Recognition of a Loop-Rich Surface on Maleylacetoacetate Isomerase

A surface built largely of loops asks two things of a binder: cover for scattered nonpolar side chains, and hydrogen-bond partners for exposed backbone. This site on maleylacetoacetate isomerase from Pseudomonadota posed both problems to a helical minibinder of 88 residues. All structures and effects described here came from a structure prediction model, and real binding may differ.

Target sequence: MNTELTLYGYWRSSAAYCVRIALNLKGLAYRQEPVHLVKDGGQQHQDAYRELNPQGLVPLLVDAGNAGGEIRIAQSLAILEYLEEVFPVPALLPADPAQRALVRSLAMHIACEVHPLNNLRVLQYLKAELGVSDEAKDAWYRHWVGAGLAAVEKGLEAFGGKLSLGSRPGYLEACLVPQVYNARRFDCDLSAYPRILDIAARCEALEAFRNAAPEVQPDAQ

Starting binder: MSELQRIFLEFMRRGKEGSMSWEEYLRTKARIVKEFTKLIEKPGKDEEIAEMLRLIVEQEDYAILQELEPYAPKLRRIAKKYGVKLRN

Co-folded model of the target and the binder:
Amino acid sequence: MNTELTLYGYWRSSAAYCVRIALNLKGLAYRQEPVHLVKDGGQQHQDAYRELNPQGLVPLLVDAGNAGGEIRIAQSLAILEYLEEVFPVPALLPADPAQRALVRSLAMHIACEVHPLNNLRVLQYLKAELGVSDEAKDAWYRHWVGAGLAAVEKGLEAFGGKLSLGSRPGYLEACLVPQVYNARRFDCDLSAYPRILDIAARCEALEAFRNAAPEVQPDAQ
Amino acid sequence: MSELQRIFLEFMRRGKEGSMSWEEYLRTKARIVKEFTKLIEKPGKDEEIAEMLRLIVEQEDYAILQELEPYAPKLRRIAKKYGVKLRN
């Protein structure tokens, strides 16, 4: 039975990767529409995509089966919240409000404080408009990844070596694993983050995370 | 209430609470799909199938319905006959 979900994304986008993990954890099938962020000057800039998504970023989730009519949702965290409300099982967030807020706080640190500073459009601006060298751009990237992962590593102490839902991954791990993927791509030293590394290894062993990995997506290069 | 319906409702309750391990979740989901498939394949069970579909829709568990795609023509026909509103 078709849920009529379409994900506009790019295989190597960490925000799109986050949503793929969440859809897989929810057991939801979806159609993928590639938006190549480099090819053709960046397809996210084309008029057709901007008409669909004025923010001009990936991901975008379209739910054509929504009871109130088709809905188009930008922002990875807004998408995760929508999925949690509309397809509530399995839960991705704890039931307890304090625990739920703690999980959101760490996930939002990644999505709101790390990812935007290292987004492709920021890196392009640094080089093209500000004349930043490749070496300085890479130092910028590693700096913000390091600051963000250090904060998350400390915050994970509250979980006592468990995943955010105890024996199950959820909202936090869906945000965290893509950030670890990016950290590896940019040669960040992760040896200071043993809790993060342990969580990533446990999640990456799961089918939901393996099937969401960038390298196995239809648009992977 | 049938045994399948009781298992499904308990699965949904525990799934919303987050009280199942990931392995338990997957195993129970597979059991529900298997038992519902057996019901769907039996002749003369349309009303019982419709009752299960109604519970699935009320609990918003579309992931189970995706596993039943091979039976979609029969399930859509039964849903229409008994007034069960499926997602389009």

The binder's first two helices lay against target P88 to A91, L25 and R168. Its later helices and tail met the target's N-terminus, G27 to A29, D63 and F87. Each mutant was made from, and compared with, the best design so far, called the template.

1. For L75M, the model predicted essentially unaltered binding. Leucine in binder helix 5 only grazed target M1, whereas the longer, more flexible methionine rested against it. The added contact brought no evident benefit, and the template was retained.

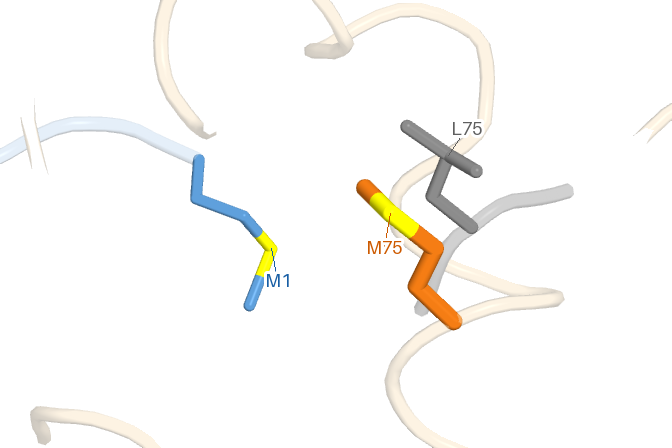
L75M beside target M1, with the old side chain in gray, the new in orange and the target in blue. Each close-up shows one of several predicted models, with close polar atoms joined by dashes; the discussion ignores those that don't recur across predictions.

2. With L75N, the predicted advantage went to the template. The mutant could not be placed reliably on the target. Since methionine had been tolerated and leucine hardly reached target M1, the polar amide may have disturbed nonpolar packing within the binder itself.

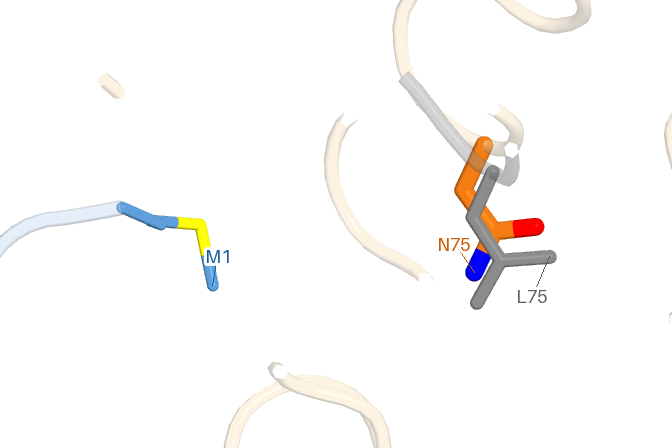
L75N beside target M1.

3. A63V/A72I/R87H was predicted to weaken affinity. In the template, binder A63 lay against target G27, binder A72 brushed target M1, and R87 in the binder's tail formed a salt bridge with target D63 while touching target G65 and F87. No dependable complex emerged for the mutant. The shorter, mostly neutral histidine could have forfeited the salt bridge, or the branched residues could have crowded their neighbours, but these effects were not separated.

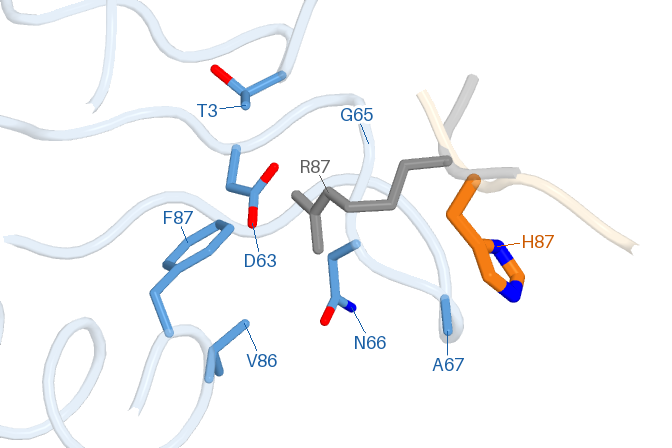
R87H, laid onto the template's pose, near target T3, D63, G65 and F87.

4. Y25Q was modelled as a looser binder than the template. The tyrosine in helix 2 had rested on target P90, a common pairing of aromatic and proline rings. The mutant's placement was uncertain, but glutamine plausibly offered too little flat, nonpolar surface.

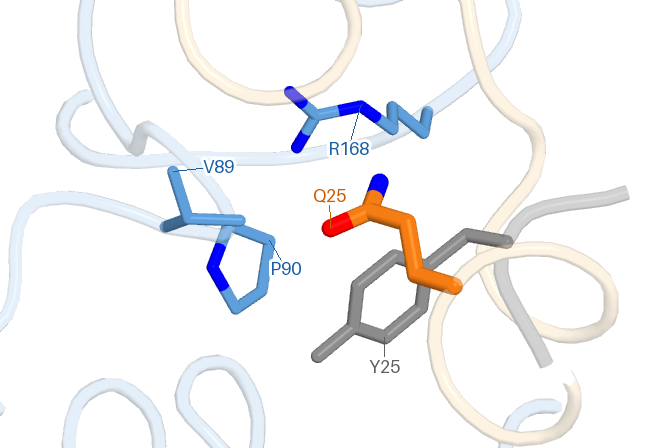
Y25Q with target V89, P90 and R168.

5. For G15F/W22F, the model indicated impaired binding and gave no trustworthy arrangement. Binder G15 in helix 1 had shared a backbone hydrogen bond with target A91, and binder W22 in helix 2 had covered target L25 and R168. Added bulk at the first position or a smaller ring at the second could have been responsible.

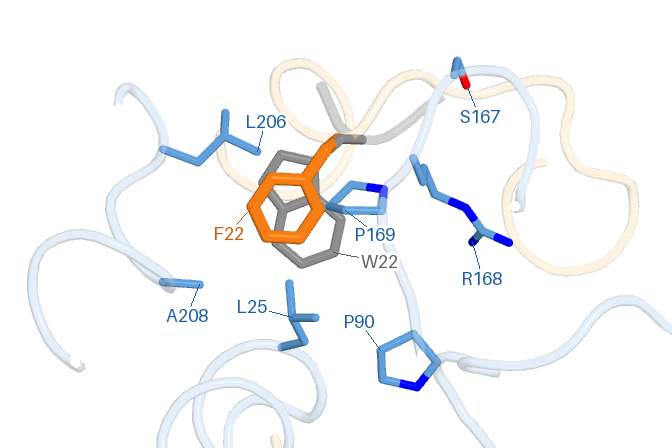
W22F amid target L25, P90, R168 and L206.

6. E60G/D61A held a large predicted advantage over the template and replaced it. In the loop before binder helix 4, E60 had leaned on target P88; glycine only skimmed target V86 to P88. Neither residue at binder position 61 made a lasting contact, while binder R87 gained a hydrogen bond to the backbone of target T3. These contacts hardly explained so large a gain. Removing two carboxylates near a nonpolar patch may have lowered the cost of shedding water, or glycine may have relaxed the loop.

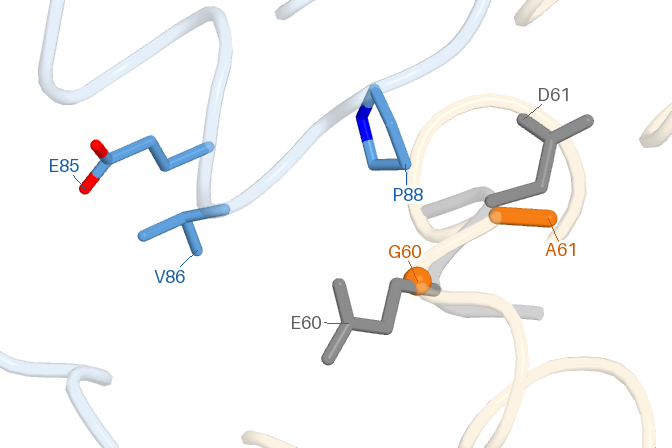
E60G/D61A opposite target E85, V86 and P88.

7. Y62R/E69K was expected to weaken affinity greatly. Binder Y62 in helix 4 had met target F87, and binder E69, in the following loop, had hydrogen-bonded to the backbone of target M1. The model found no convincing complex. Arginine brought charge to a nonpolar contact, and lysine could not accept a hydrogen bond as glutamate could; either might have contributed.

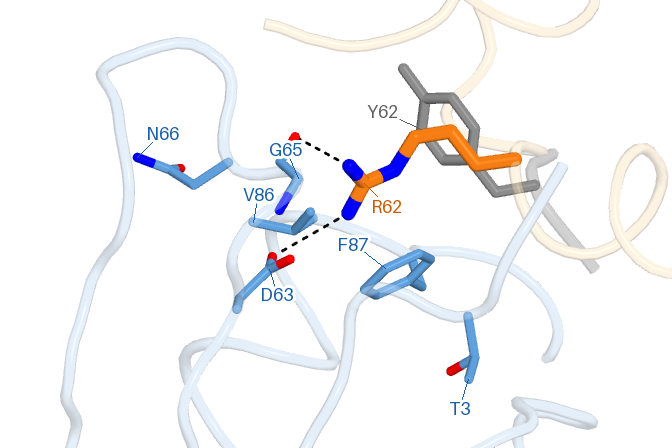
Y62R near target T3, D63, V86 and F87.

8. Y25F/Y62F/E69F was computed to bind far more loosely than the template. Binder F25 still met target P90, though no longer V89, and binder F62 stayed on target F87. Binder F69 had no steady partner, and the backbone bond from binder L65 to target M1 also vanished. Binder F11 and W22 lost target V89 and R168, respectively, and new contacts with target A208 and G27 did not compensate. The loss of both bonds to target M1 suggested trouble at binder position 69, without clearing the other changes.

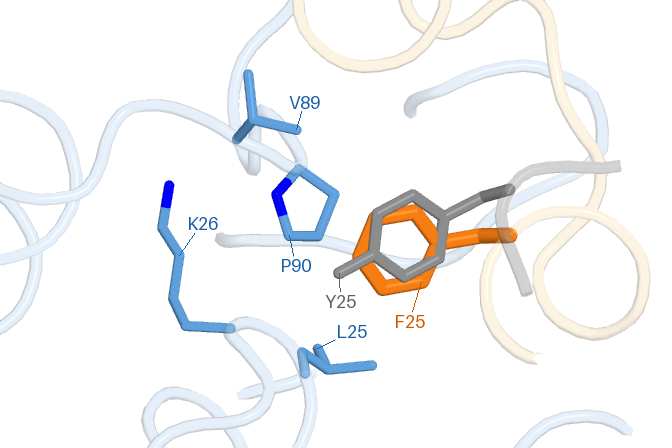
Y25F with target L25, K26, V89 and P90.

9. For M12A, the model predicted improved binding, and this mutant became the template. Methionine in helix 1 had pressed on target V89, which alanine scarcely reached. Binder A61 now settled against that valine, suggesting that the smaller residue let the loop approach. Binder Q66 also exchanged a hydrogen bond to the backbone of target G27 for one to that of target M1.

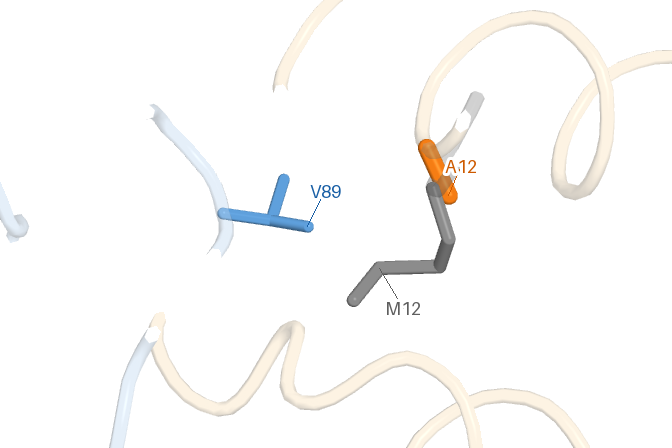
M12A beside target V89.

10. L65Y tied with the template in predicted binding and was not kept. Leucine in helix 4 had engaged target M1 through both packing and a backbone hydrogen bond; tyrosine did neither, and binder Q66 and E69 also lost their bonds to that residue. New polar contacts from binder R87 and N88 to target E4, and from R87 to target G65, may have offset the loss.

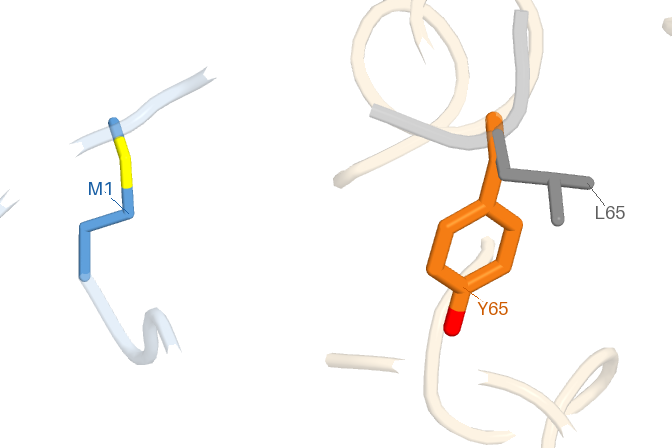
L65Y beside target M1.

11. N88Q left predicted affinity about where it was, and the template stood. The binder's last residue touched target E4 with either amide, consistent with little preference between the two lengths. A new contact between binder A72 and target M1 made no evident difference.

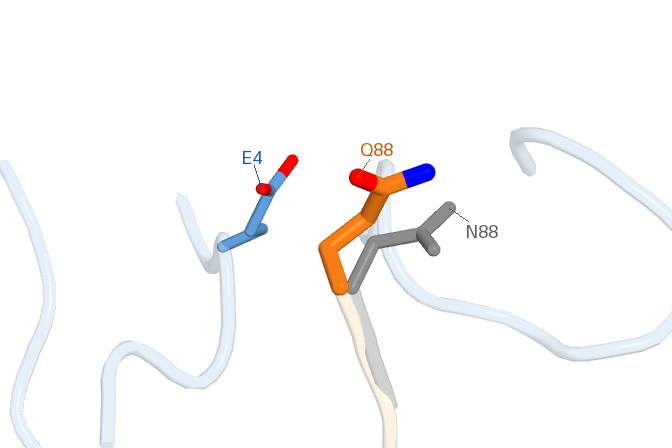
N88Q beside target E4.

12. L65I was modelled as roughly on par with the template, which again remained. Like tyrosine, isoleucine gave up target M1, as did binder Q66, E69 and R76, while the binder's tail gained hydrogen bonds to target G65 and E4. Both mutants thus appeared to trade a hold on the target's first residue for contacts nearby.

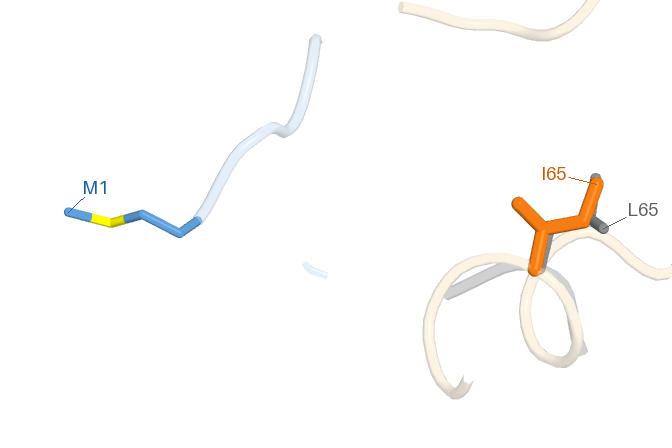
L65I beside target M1.

13. For Y62M/Q66V/R76Q, the model indicated improved binding, and all three changes were carried forward. In binder helix 4, M62 reached target L28 as well as F87, perhaps because a flexible chain fitted between them more readily than a ring. Binder Q66 had hydrogen-bonded to target M1, T3 and A29; valine instead made a single backbone-to-backbone bond with M1. Binder Q76 touched target M1 as arginine had. A polar network thus proved replaceable, although no single change could be credited.

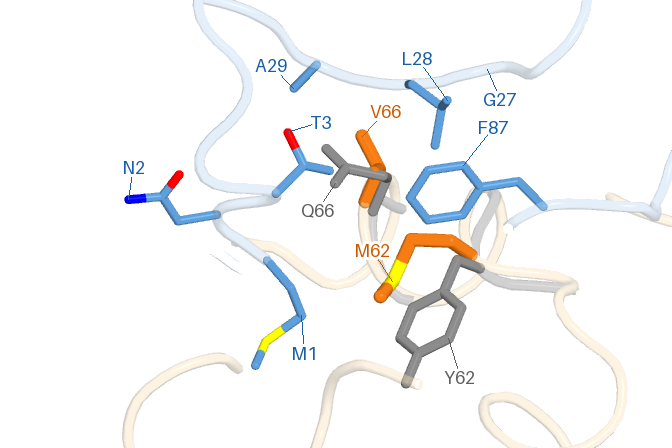
Y62M/Q66V among target M1, T3, L28, A29 and F87.

14. Against G18A/A72V/N88F, the template kept the predicted advantage. Binder A18, in a loop, gained packing with target L165, but binder V72 made less contact with target M1 than alanine had. Binder F88 took up that methionine and moved its backbone bond from target A67 to E4, while binder L65 and Q76 lost their hold on target M1. The ring may have competed with them, at a cost that new polar contacts from binder R87 did not repay.

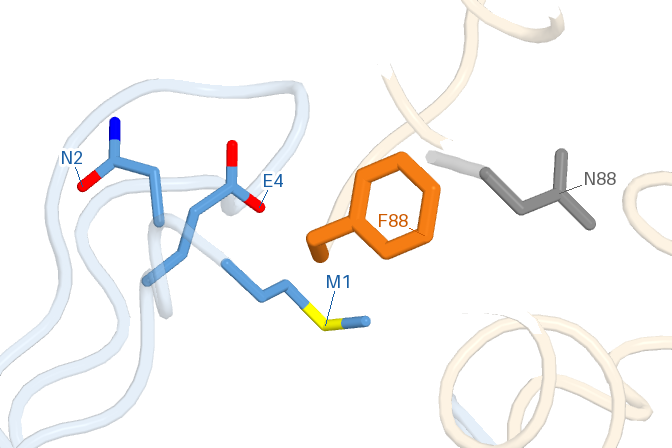
N88F near target M1, N2 and E4, with the old binder laid onto the new pose.

15. V66N was predicted to weaken affinity. Asparagine hydrogen-bonded to the backbone of target G27, and the main-chain bond to target M1 disappeared. This single change showed a preference for valine over a small amide in this template, possibly because the amide drew helix 4 toward a less useful partner.

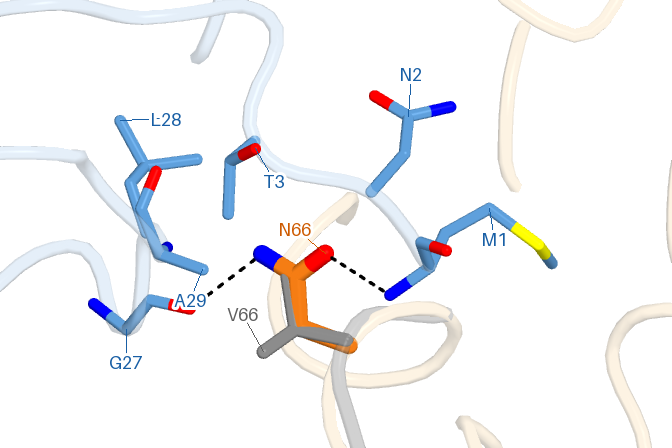
V66N with target M1 to T3 and G27 to A29.

16. M62Y/V66P/E69Q was computed to be a much looser binder than the template. Binder Y62 retained target F87 but lost L28, whereas binder Q69 preserved the contacts with target M1. Binder P66 only grazed target G27 and A29, and neither it nor binder L65 bonded to target M1. Proline lacks a backbone NH and distorts helices, making it a likely, though unisolated, cause.

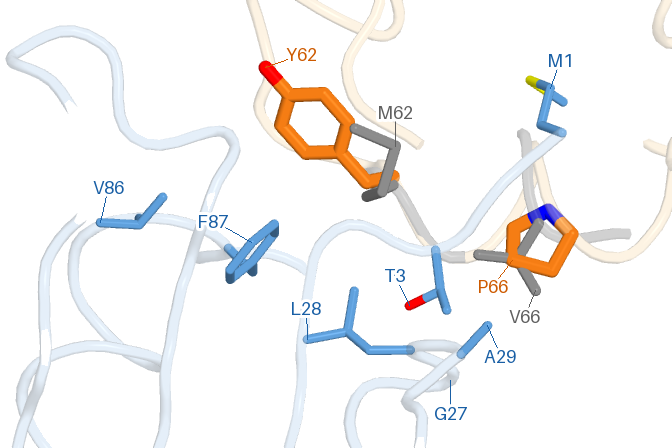
M62Y/V66P among target M1, G27, L28, A29 and F87.

17. For W22Y/A61V, the model predicted impaired binding. Binder Y22 kept target L25, R168 and L206 and added a hydrogen bond to the backbone of target A208. Binder V61 still met target V89, but binder F11 lost that valine and binder K16 lost target P88. Extra bulk in the loop may have displaced helix 1, or the smaller ring may have filled its site less well.

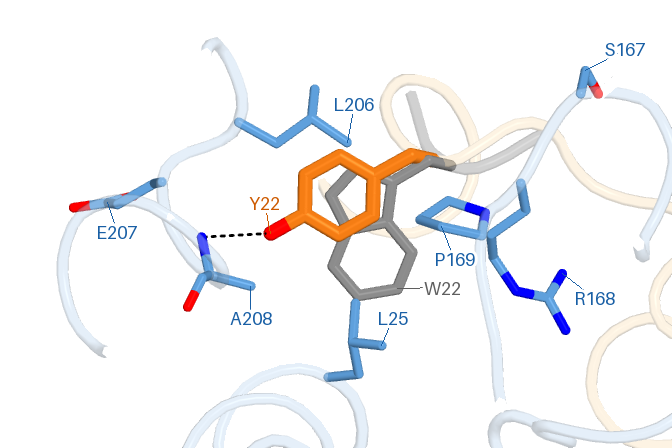
W22Y amid target L25, R168, L206 and A208.

The best design was mutant 13, which carried M12A/E60G/D61A/Y62M/Q66V/R76Q relative to the start. Its predicted binding was far better than that of the starting binder, and its interface was modelled with confidence.

Final binder: MSELQRIFLEFARRGKEGSMSWEEYLRTKARIVKEFTKLIEKPGKDEEIAEMLRLIVEQGAMAILVELEPYAPKLQRIAKKYGVKLRN

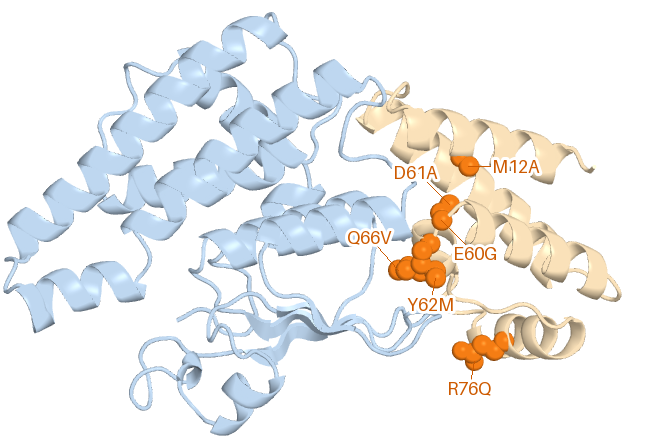
The final complex, with the target in pale blue, the binder in pale orange and side chains that differ from the start as orange spheres.

The predictions favored a close approach to target P88 to A91, with small, uncharged residues at binder positions 12, 60 and 61. Binder G15 and G60 supplied backbone hydrogen bonds there, F11 and K16 supplied packing, and the ring of Y25 covered target P90. Tryptophan remained at binder position 22, against target L25, R168 and L206, although its replacements were tested only alongside other changes.

Across the rest of the site, the favored combination placed a flexible, nonpolar methionine at binder position 62 against target L28 and F87, valine at 66, a hydrogen-bond acceptor at 69 for the backbone of target M1, and arginine at 87 opposite target D63. Binder position 65 tolerated other large hydrophobic residues, 75 accepted methionine and 88 accepted glutamine. The predictions disfavored glutamine at binder position 25 and asparagine at 66 or 75. Less certainly, because the changes came in groups, they argued against added bulk at 15, 61 and 88, positive charge at 62 and 69, an aromatic ring at 69, and proline at 66.